The target is a heavy-metal-associated domain-containing protein from Christensenella.

Target sequence: MSGWKAGAIKSFFRVVINSDIPGRLRIKIKNFRLIPETGVNASLPYISKAFGILPGVKSARLNPKVGSLLIIYDPLKVNTKKILEWINIMIETGVKYAPVIARSGIREPARIEAFLIERLTRRVPDMEKTEEL

Starting binder: SANELAEAIVDIILMPYVIAFIKKNGVPLEDEEEVAKAVDEFYEKYGDKRKEIFEKLAEGEDEEAEEALEELLEEIEEDLQ

All structures and binding changes here are computed predictions, not measurements.

## Step 1: Ala2Pro and Leu57Ile

Will the Ala2Pro, Leu57Ile variant bind the target worse? Prediction: no, about equally.

Binder position 2, just before helix 1, touches target Pro109 either way. In helix 2, Ile57 meets target Ala102 but gives up leucine's contact and backbone hydrogen bond with target Arg107, which also loses its salt bridge to binder Asp62. New helix 1 contacts with target Pro36 and Thr38 may compensate. The starting design stays.

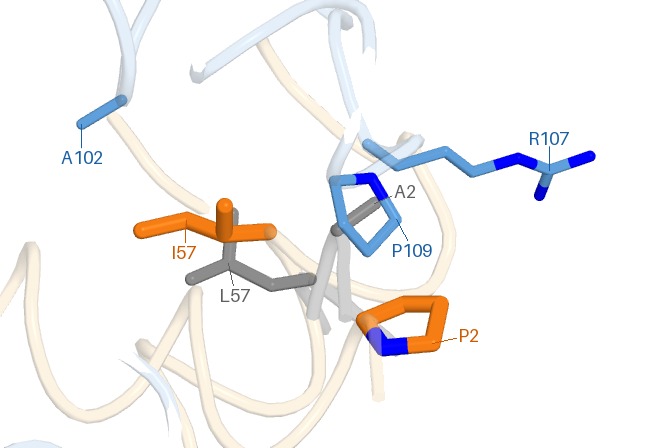
Leu57Ile and Ala2Pro near target Ala102, Arg107 and Pro109, with the old binder laid onto the new pose, old side chains gray, new ones orange and target residues blue. Only one of the repeated predictions is pictured each time, with dashes for its possible hydrogen bonds; the text counts only contacts that most of the models share.

## Step 2: Ile9Val and Ile19Val

Would ordering Ile9Val with Ile19Val give me a better binder? Prediction: no, an equivalent one.

Both replacements shorten hydrophobic side chains in helix 1. Val9 keeps target Ala98 but loses Ile101, while Val19 keeps target Ala8 and Phe12 but loses Ile9. Binder Met15 now reaches that isoleucine, perhaps cushioning the loss. Neither replacement is kept.

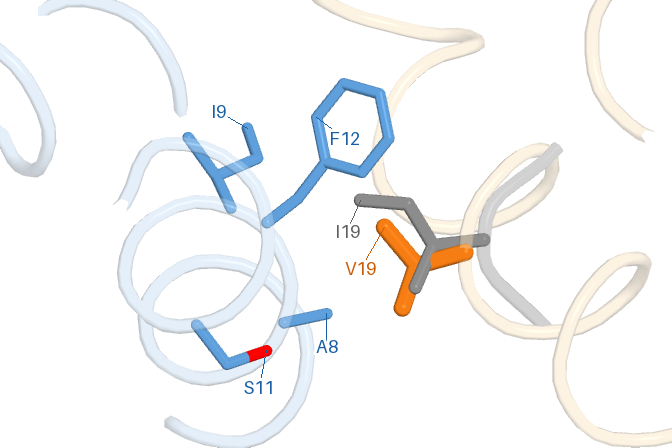
Ile19Val beside target Ala8, Ile9, Ser11 and Phe12.

## Step 3: Glu66Val and Glu70Asp

Should Glu66Val with Glu70Asp be avoided? Prediction: no, it boosts binding.

Both sit in helix 3. Val66 rests against target Arg103, as the glutamate did, and Asp70 forms a salt bridge with that arginine where Glu70 had no stable contact. A nonpolar neighbor plus a well-placed negative charge plausibly suits arginine's long stem and charged tip, though the two contributions cannot be separated. This becomes the best design so far.

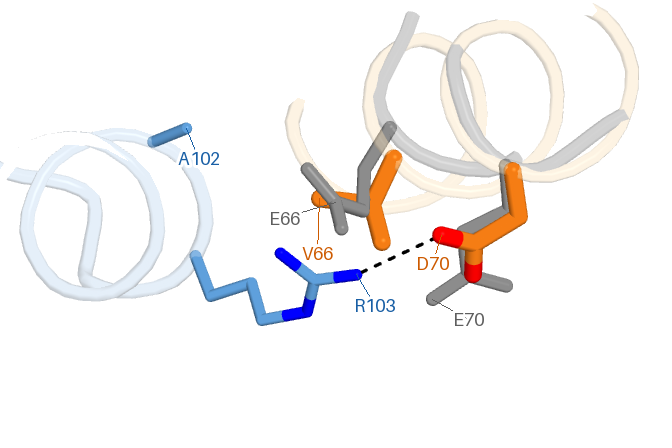
Glu66Val and Glu70Asp beside target Ala102 and Arg103.

## Step 4: Val66Tyr and Leu69Arg

Is the Val66Tyr, Leu69Arg variant a downgrade from the best design so far? Prediction: yes, a large one.

Tyr66 retains target Arg103 and adds contact with Ala102, including a hydrogen bond to its backbone. But Arg69, replacing a helix 3 leucine with no lasting target contact, brings positive charge close to Arg103. Repulsion is a likely cost, and tyrosine's bulk may be another. The pair is dropped.

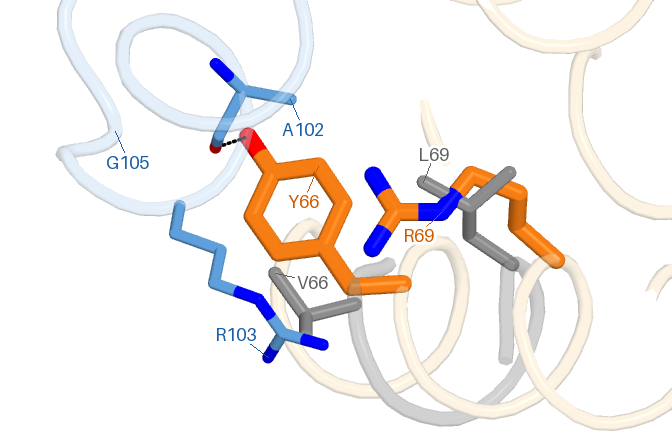
Val66Tyr and Leu69Arg near target Ala102, Arg103 and Gly105.

## Step 5: Glu7Tyr and Met15Leu

What do Glu7Tyr and Met15Leu do to binding? Prediction: nothing notable; it holds steady.

These helix 1 positions keep their target partners: Thr38 for Tyr7, and Ile9 and Phe13 for Leu15. Leucine seems an adequate hydrophobic stand-in for methionine. Binder Arg50 and Phe54 also reach Thr38, to no evident benefit, and the design stays as it was.

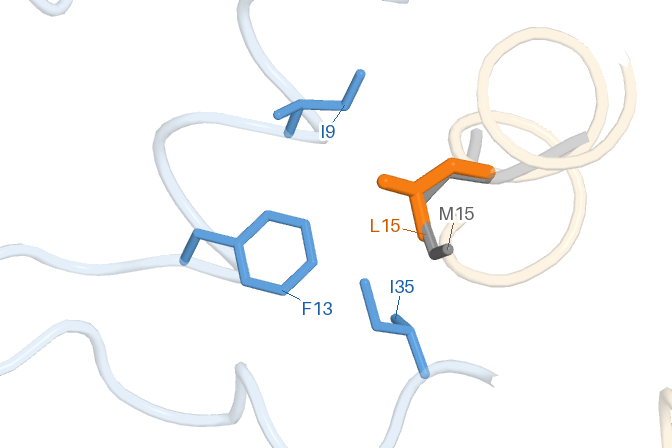
Met15Leu beside target Ile9, Phe13 and Ile35.

## Step 6: Ile22Gln and Val35Glu

Is the Ile22Gln, Val35Glu variant going to bind worse? Prediction: yes, far worse.

Binder Ile22 in helix 1 and Val35 in helix 2 both lie against target Phe12. Their polar successors still touch it, and Glu35 hydrogen bonds to target Asn31, but the pose shifts and binder Leu29 loses the ring. Phe12 probably prefers hydrophobic surroundings. Both replacements are discarded.

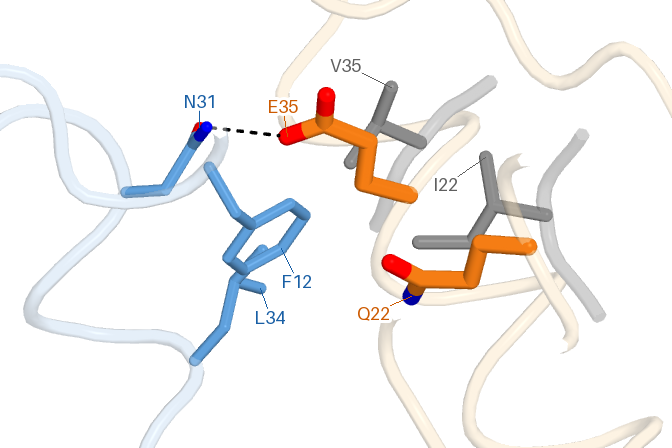
Val35Glu and Ile22Gln around target Phe12, Asn31 and Leu34.

## Step 7: Ile22Met and Glu32Lys

Would ordering Ile22Met with Glu32Lys get me a better binder? Prediction: no, a worse one.

Met22 preserves the contact with target Phe12, though with a more flexible chain. In helix 2, Glu32 grazes target Lys30, whereas Lys32 has no stable partner. A looser fit or the charge reversal near a target lysine could be responsible. Neither carries forward.

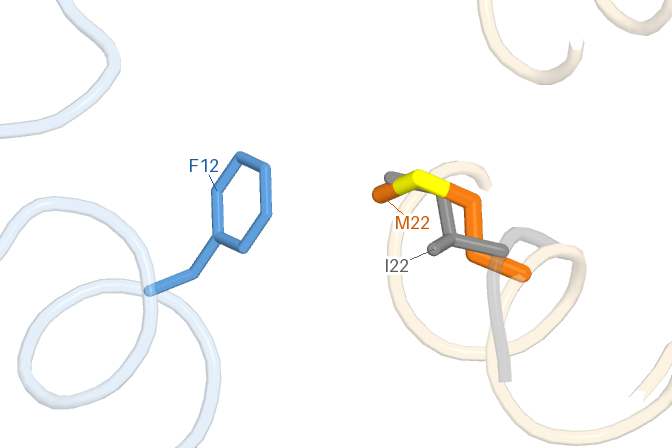
Ile22Met beside target Phe12.

## Step 8: Ala36Met and Tyr43Leu

Should I steer clear of Ala36Met with Tyr43Leu? Prediction: yes, binding drops sharply.

In helix 2, Ala36 only brushes target Arg33 and Leu34, while Met36 presses against Leu34. Leu43 loses tyrosine's contact with target Pro36. In helix 1, binder Ala8 loses target Gly39 and binder Ile9 loses target Ile101, suggesting that the pair disturbs how the binder sits. It is set aside.

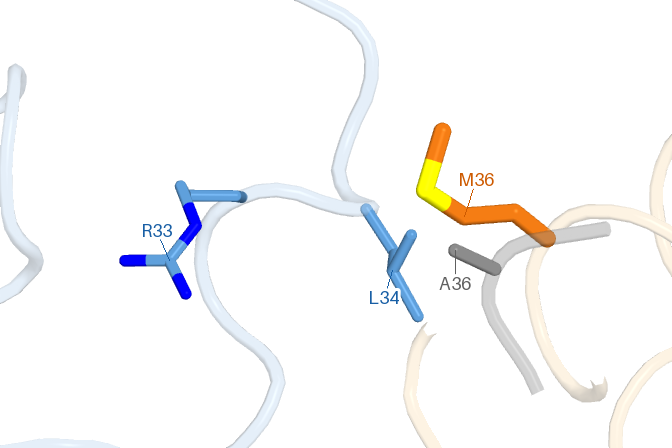
Ala36Met near target Arg33 and Leu34.

## Step 9: Ile19Val and Glu34Lys

Should the Ile19Val, Glu34Lys variant count as a downgrade? Prediction: no, essentially a lateral move.

Val19 again holds target Ala8 and Phe12 while letting go of Ile9. Binder position 34, in helix 2, has no stable target contact with either charge, which may explain the tolerance. Binder Glu32 gains a salt bridge to target Lys30, but the best design so far stands.

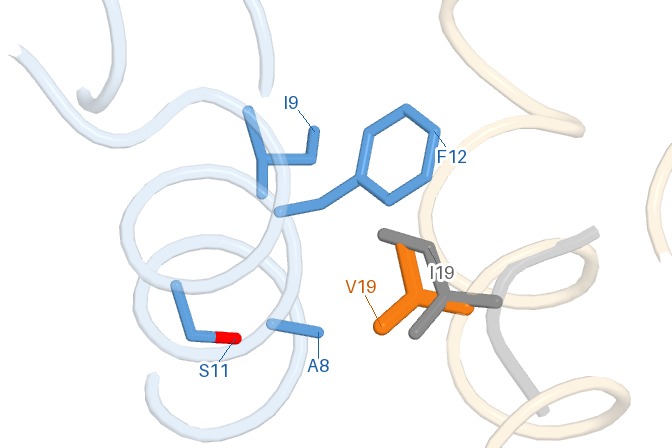
Ile19Val next to target Ala8, Ile9, Ser11 and Phe12.

## Step 10: Glu32Asp and Val39Leu

How do Glu32Asp and Val39Leu affect binding? Prediction: they weaken it greatly.

Asp32 trades a faint contact with target Lys30 for a salt bridge with Arg33. Also in helix 2, Leu39 leans on target Leu34, which valine only skimmed. These apparent gains do not explain the loss, although crowding near Leu34 is possible. The pair is not kept.

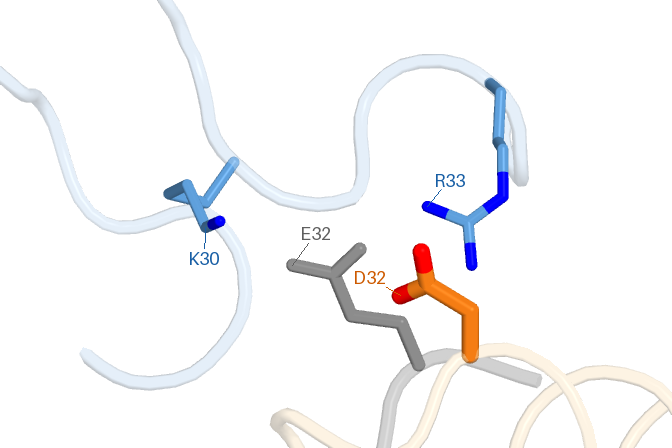
Glu32Asp near target Lys30 and Arg33.

## Step 11: Pro16Phe and Val66Ile

Will Pro16Phe with Val66Ile make binding worse? Prediction: yes, much worse.

Binder Pro16, in helix 1, nestles against target Trp4, Lys5 and Ile9. Phe16 exchanges Trp4 for Val95, and binder Tyr17 loses target Lys5. Ile66 keeps target Arg103 and adds Ala102. Putting a large ring in place of compact proline looks the more disruptive replacement, but it is not tested alone. Both are dropped.

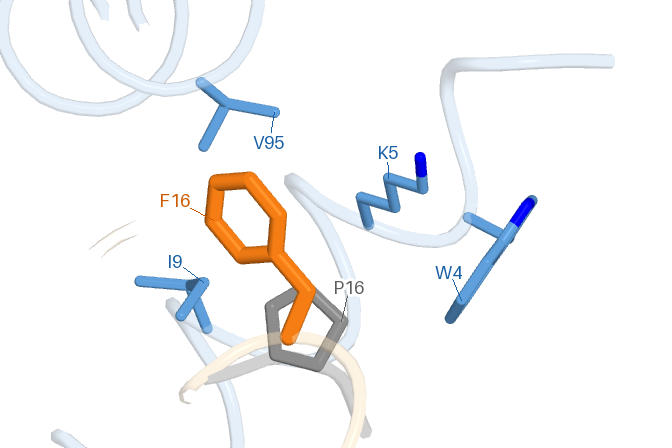
Pro16Phe among target Trp4, Lys5, Ile9 and Val95.

## Step 12: Leu5Gln and Glu32Ala

Would I get a better binder by ordering Leu5Gln with Glu32Ala? Prediction: no, a far worse one.

Gln5, early in helix 1, still meets target Pro109 and Ile112, but offers a polar amide to nonpolar partners, a likely mismatch. Ala32 gives up the charge near target Lys30 and just grazes Arg33. Helix 1 also loses contacts with target Gly39 and Ala98. Leu5 and Glu32 stay.

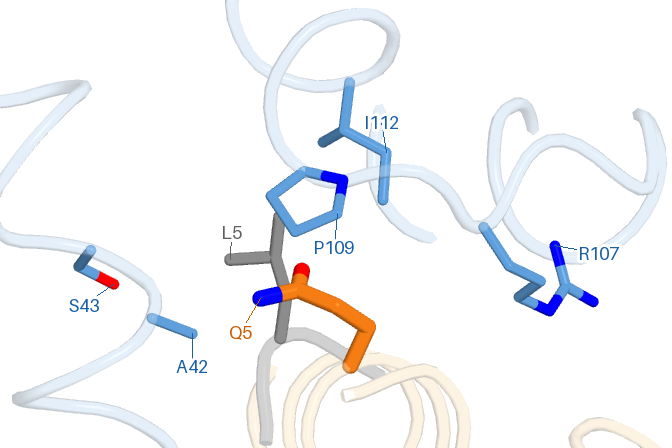
Leu5Gln near target Ala42, Ser43, Arg107, Pro109 and Ile112.

## Step 13: Val35Ala and Ala36Gly

Are Val35Ala and Ala36Gly best avoided? Prediction: not necessarily; together they are neutral.

Ala35 still reaches target Phe12. Gly36 keeps a faint contact with target Leu34 and loses the one with Arg33, which binder Glu32 now touches. This stretch of helix 2 appears to accept smaller residues, but the design is left unchanged.

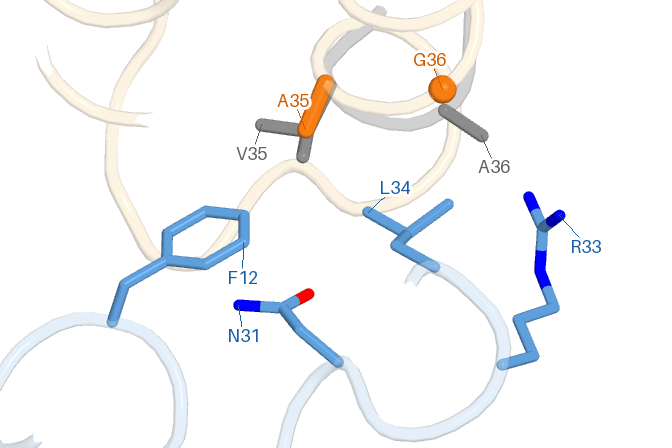
Val35Ala and Ala36Gly near target Phe12, Asn31, Arg33 and Leu34.

## Step 14: Val35Leu and Val66Asp

Is Val35Leu with Val66Asp a downgrade from the best design so far? Prediction: yes, a downgrade.

Leu35 reaches target Leu34 as well as Phe12, and Asp66 adds a salt bridge to target Arg103. Meanwhile, helix 1 loses contacts with target Gly39, Ala98 and Ile101. The local gains may come at the expense of that helix's fit. Both valines remain.

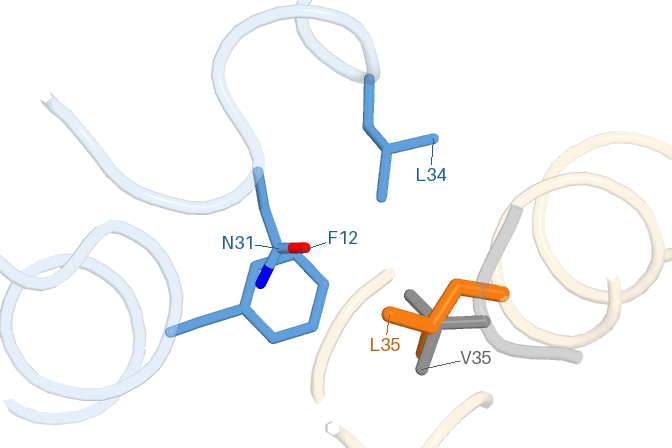
Val35Leu beside target Phe12, Asn31 and Leu34.

## Step 15: Tyr17Trp and Glu30Asp

What happens to binding with Tyr17Trp and Glu30Asp? Prediction: it weakens substantially.

In helix 1, Trp17 retains tyrosine's contact with target Lys5 and adds Trp4. In the following loop, the shorter Asp30 loses a slight contact with target Lys30. Helix 1 again parts from target Gly39 and Ile101, perhaps displaced by the bigger ring. Neither replacement is adopted.

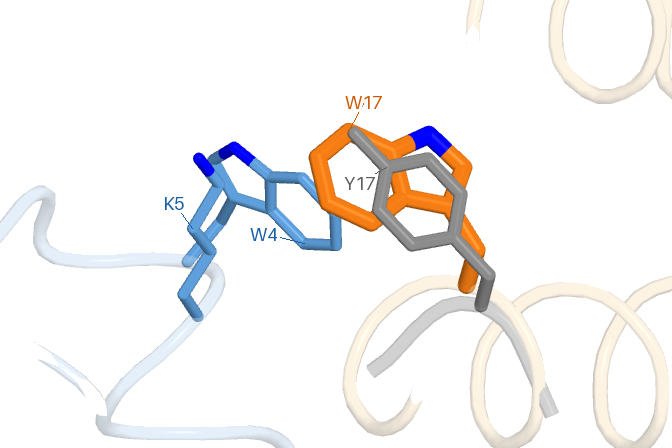
Tyr17Trp beside target Trp4 and Lys5.

## Step 16: Tyr43Phe and Asp70Glu

Does the Tyr43Phe, Asp70Glu variant bind worse? Prediction: no, about the same.

Glu70 maintains the salt bridge to target Arg103, so either acid seems to serve in this background. Phe43 loses target Pro36 without evident cost, suggesting that losing this contact does not by itself explain step 8. Tyr43 and Asp70 stay.

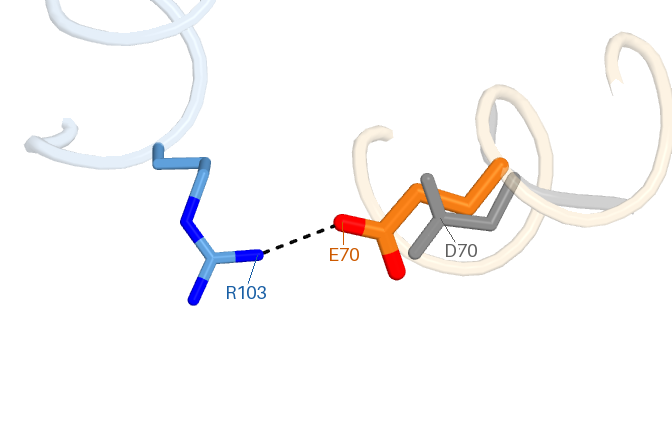
Asp70Glu beside target Arg103.

## Step 17: Ile13Trp and Ile22Val

Would ordering Ile13Trp with Ile22Val give me a better binder? Prediction: no, a much worse one.

Binder Ile13, in helix 1, lies against target Ala98 and Pro99. Trp13 leaves Ala98 and spreads across Pro99, Ala102 and Arg103, while Val22 scarcely reaches target Phe12. One may be too large and the other too short. Both isoleucines are retained.

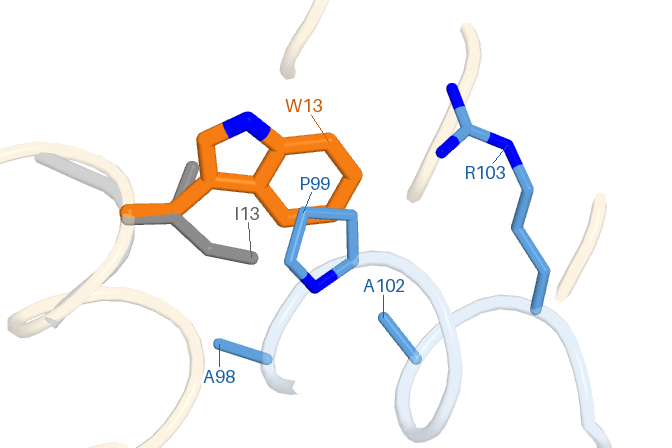
Ile13Trp near target Ala98, Pro99, Ala102 and Arg103.

## Step 18: Pro16Phe and Ile19Leu

Should Pro16Phe with Ile19Leu be avoided? Prediction: yes, binding falls steeply.

Binder Pro16 and Ile19 together cover target Trp4, Lys5, Ala8, Ile9 and Phe12. The variant cannot be placed reliably, so its contacts are unknown. Pro16Phe is shared with step 11, which strengthens the suspicion against it without clearing Leu19. The pair is discarded.

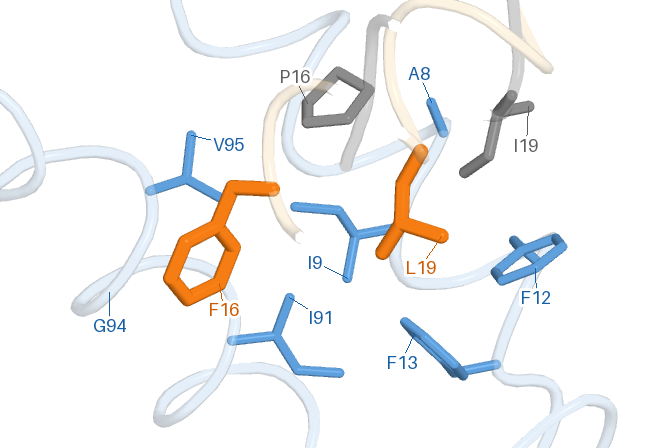
Ile19Leu and Pro16Phe with target Ala8, Ile9, Phe12, Phe13, Ile91, Gly94 and Val95.

## Step 19: Ala2Pro and Leu57Ile

Is Ala2Pro with Leu57Ile a downgrade now that Val66 and Asp70 are present? Prediction: no, an upgrade.

Pro2, like alanine, only brushes target Arg107 and Pro109. Ile57 gives up target Ala102 and, unlike in step 1, keeps the backbone hydrogen bond to Arg107 while resting against that residue. Binder Leu5, Ile9 and Asp62 gain target Ser43, Ile112 and Gly105, respectively. The pair's value seems to depend on its background, and both replacements are kept.

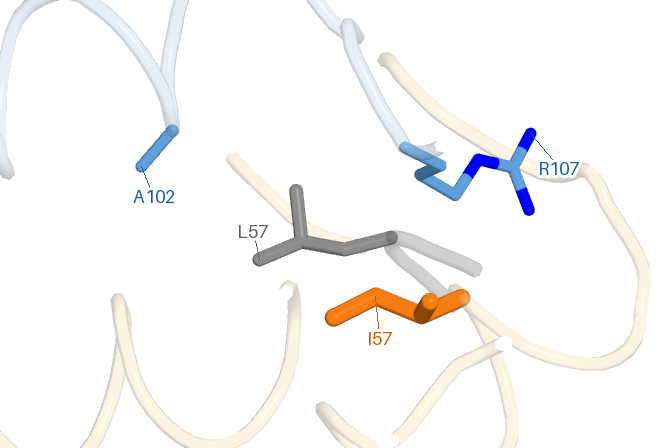
Leu57Ile beside target Ala102 and Arg107.

## What this target wants

The best design overall carries Ala2Pro, Leu57Ile, Glu66Val and Glu70Asp. It has a confidently modelled interface and is predicted to bind far better than the start.

Final binder: SPNELAEAIVDIILMPYVIAFIKKNGVPLEDEEEVAKAVDEFYEKYGDKRKEIFEKIAEGEDEEAVEALDELLEEIEEDLQ

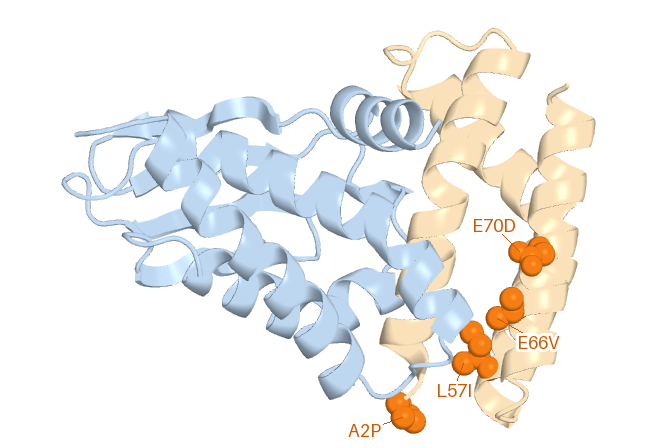
The final complex, with the target pale blue, the binder pale orange and side chains that differ from the start as orange spheres.

The predictions favor a hydrophobic face on binder helix 1: Leu5 against target Pro109 and Ile112, Ile9 and Ile13 around target Ala98, and compact Pro16 beside target Trp4, Lys5 and Ile9. Target Phe12 suits a nonpolar surround of binder Ile19, Ile22, Leu29 and Val35, with some room to shrink at 19 and 35.

The target's arginines appear to want acids with nonpolar neighbors: binder Asp62 and Ile57 at Arg107, and Val66 with an acid at 70 at Arg103.

Since replacements come in pairs, the cautions are inferences. The predictions disfavor positive charge near target Arg103, polar residues at binder positions 5, 22 and 35, large rings at 13 and 16, tryptophan at 17, and extra bulk toward target Leu34. They favor preserving the fit of helix 1 over adding a contact or salt bridge elsewhere.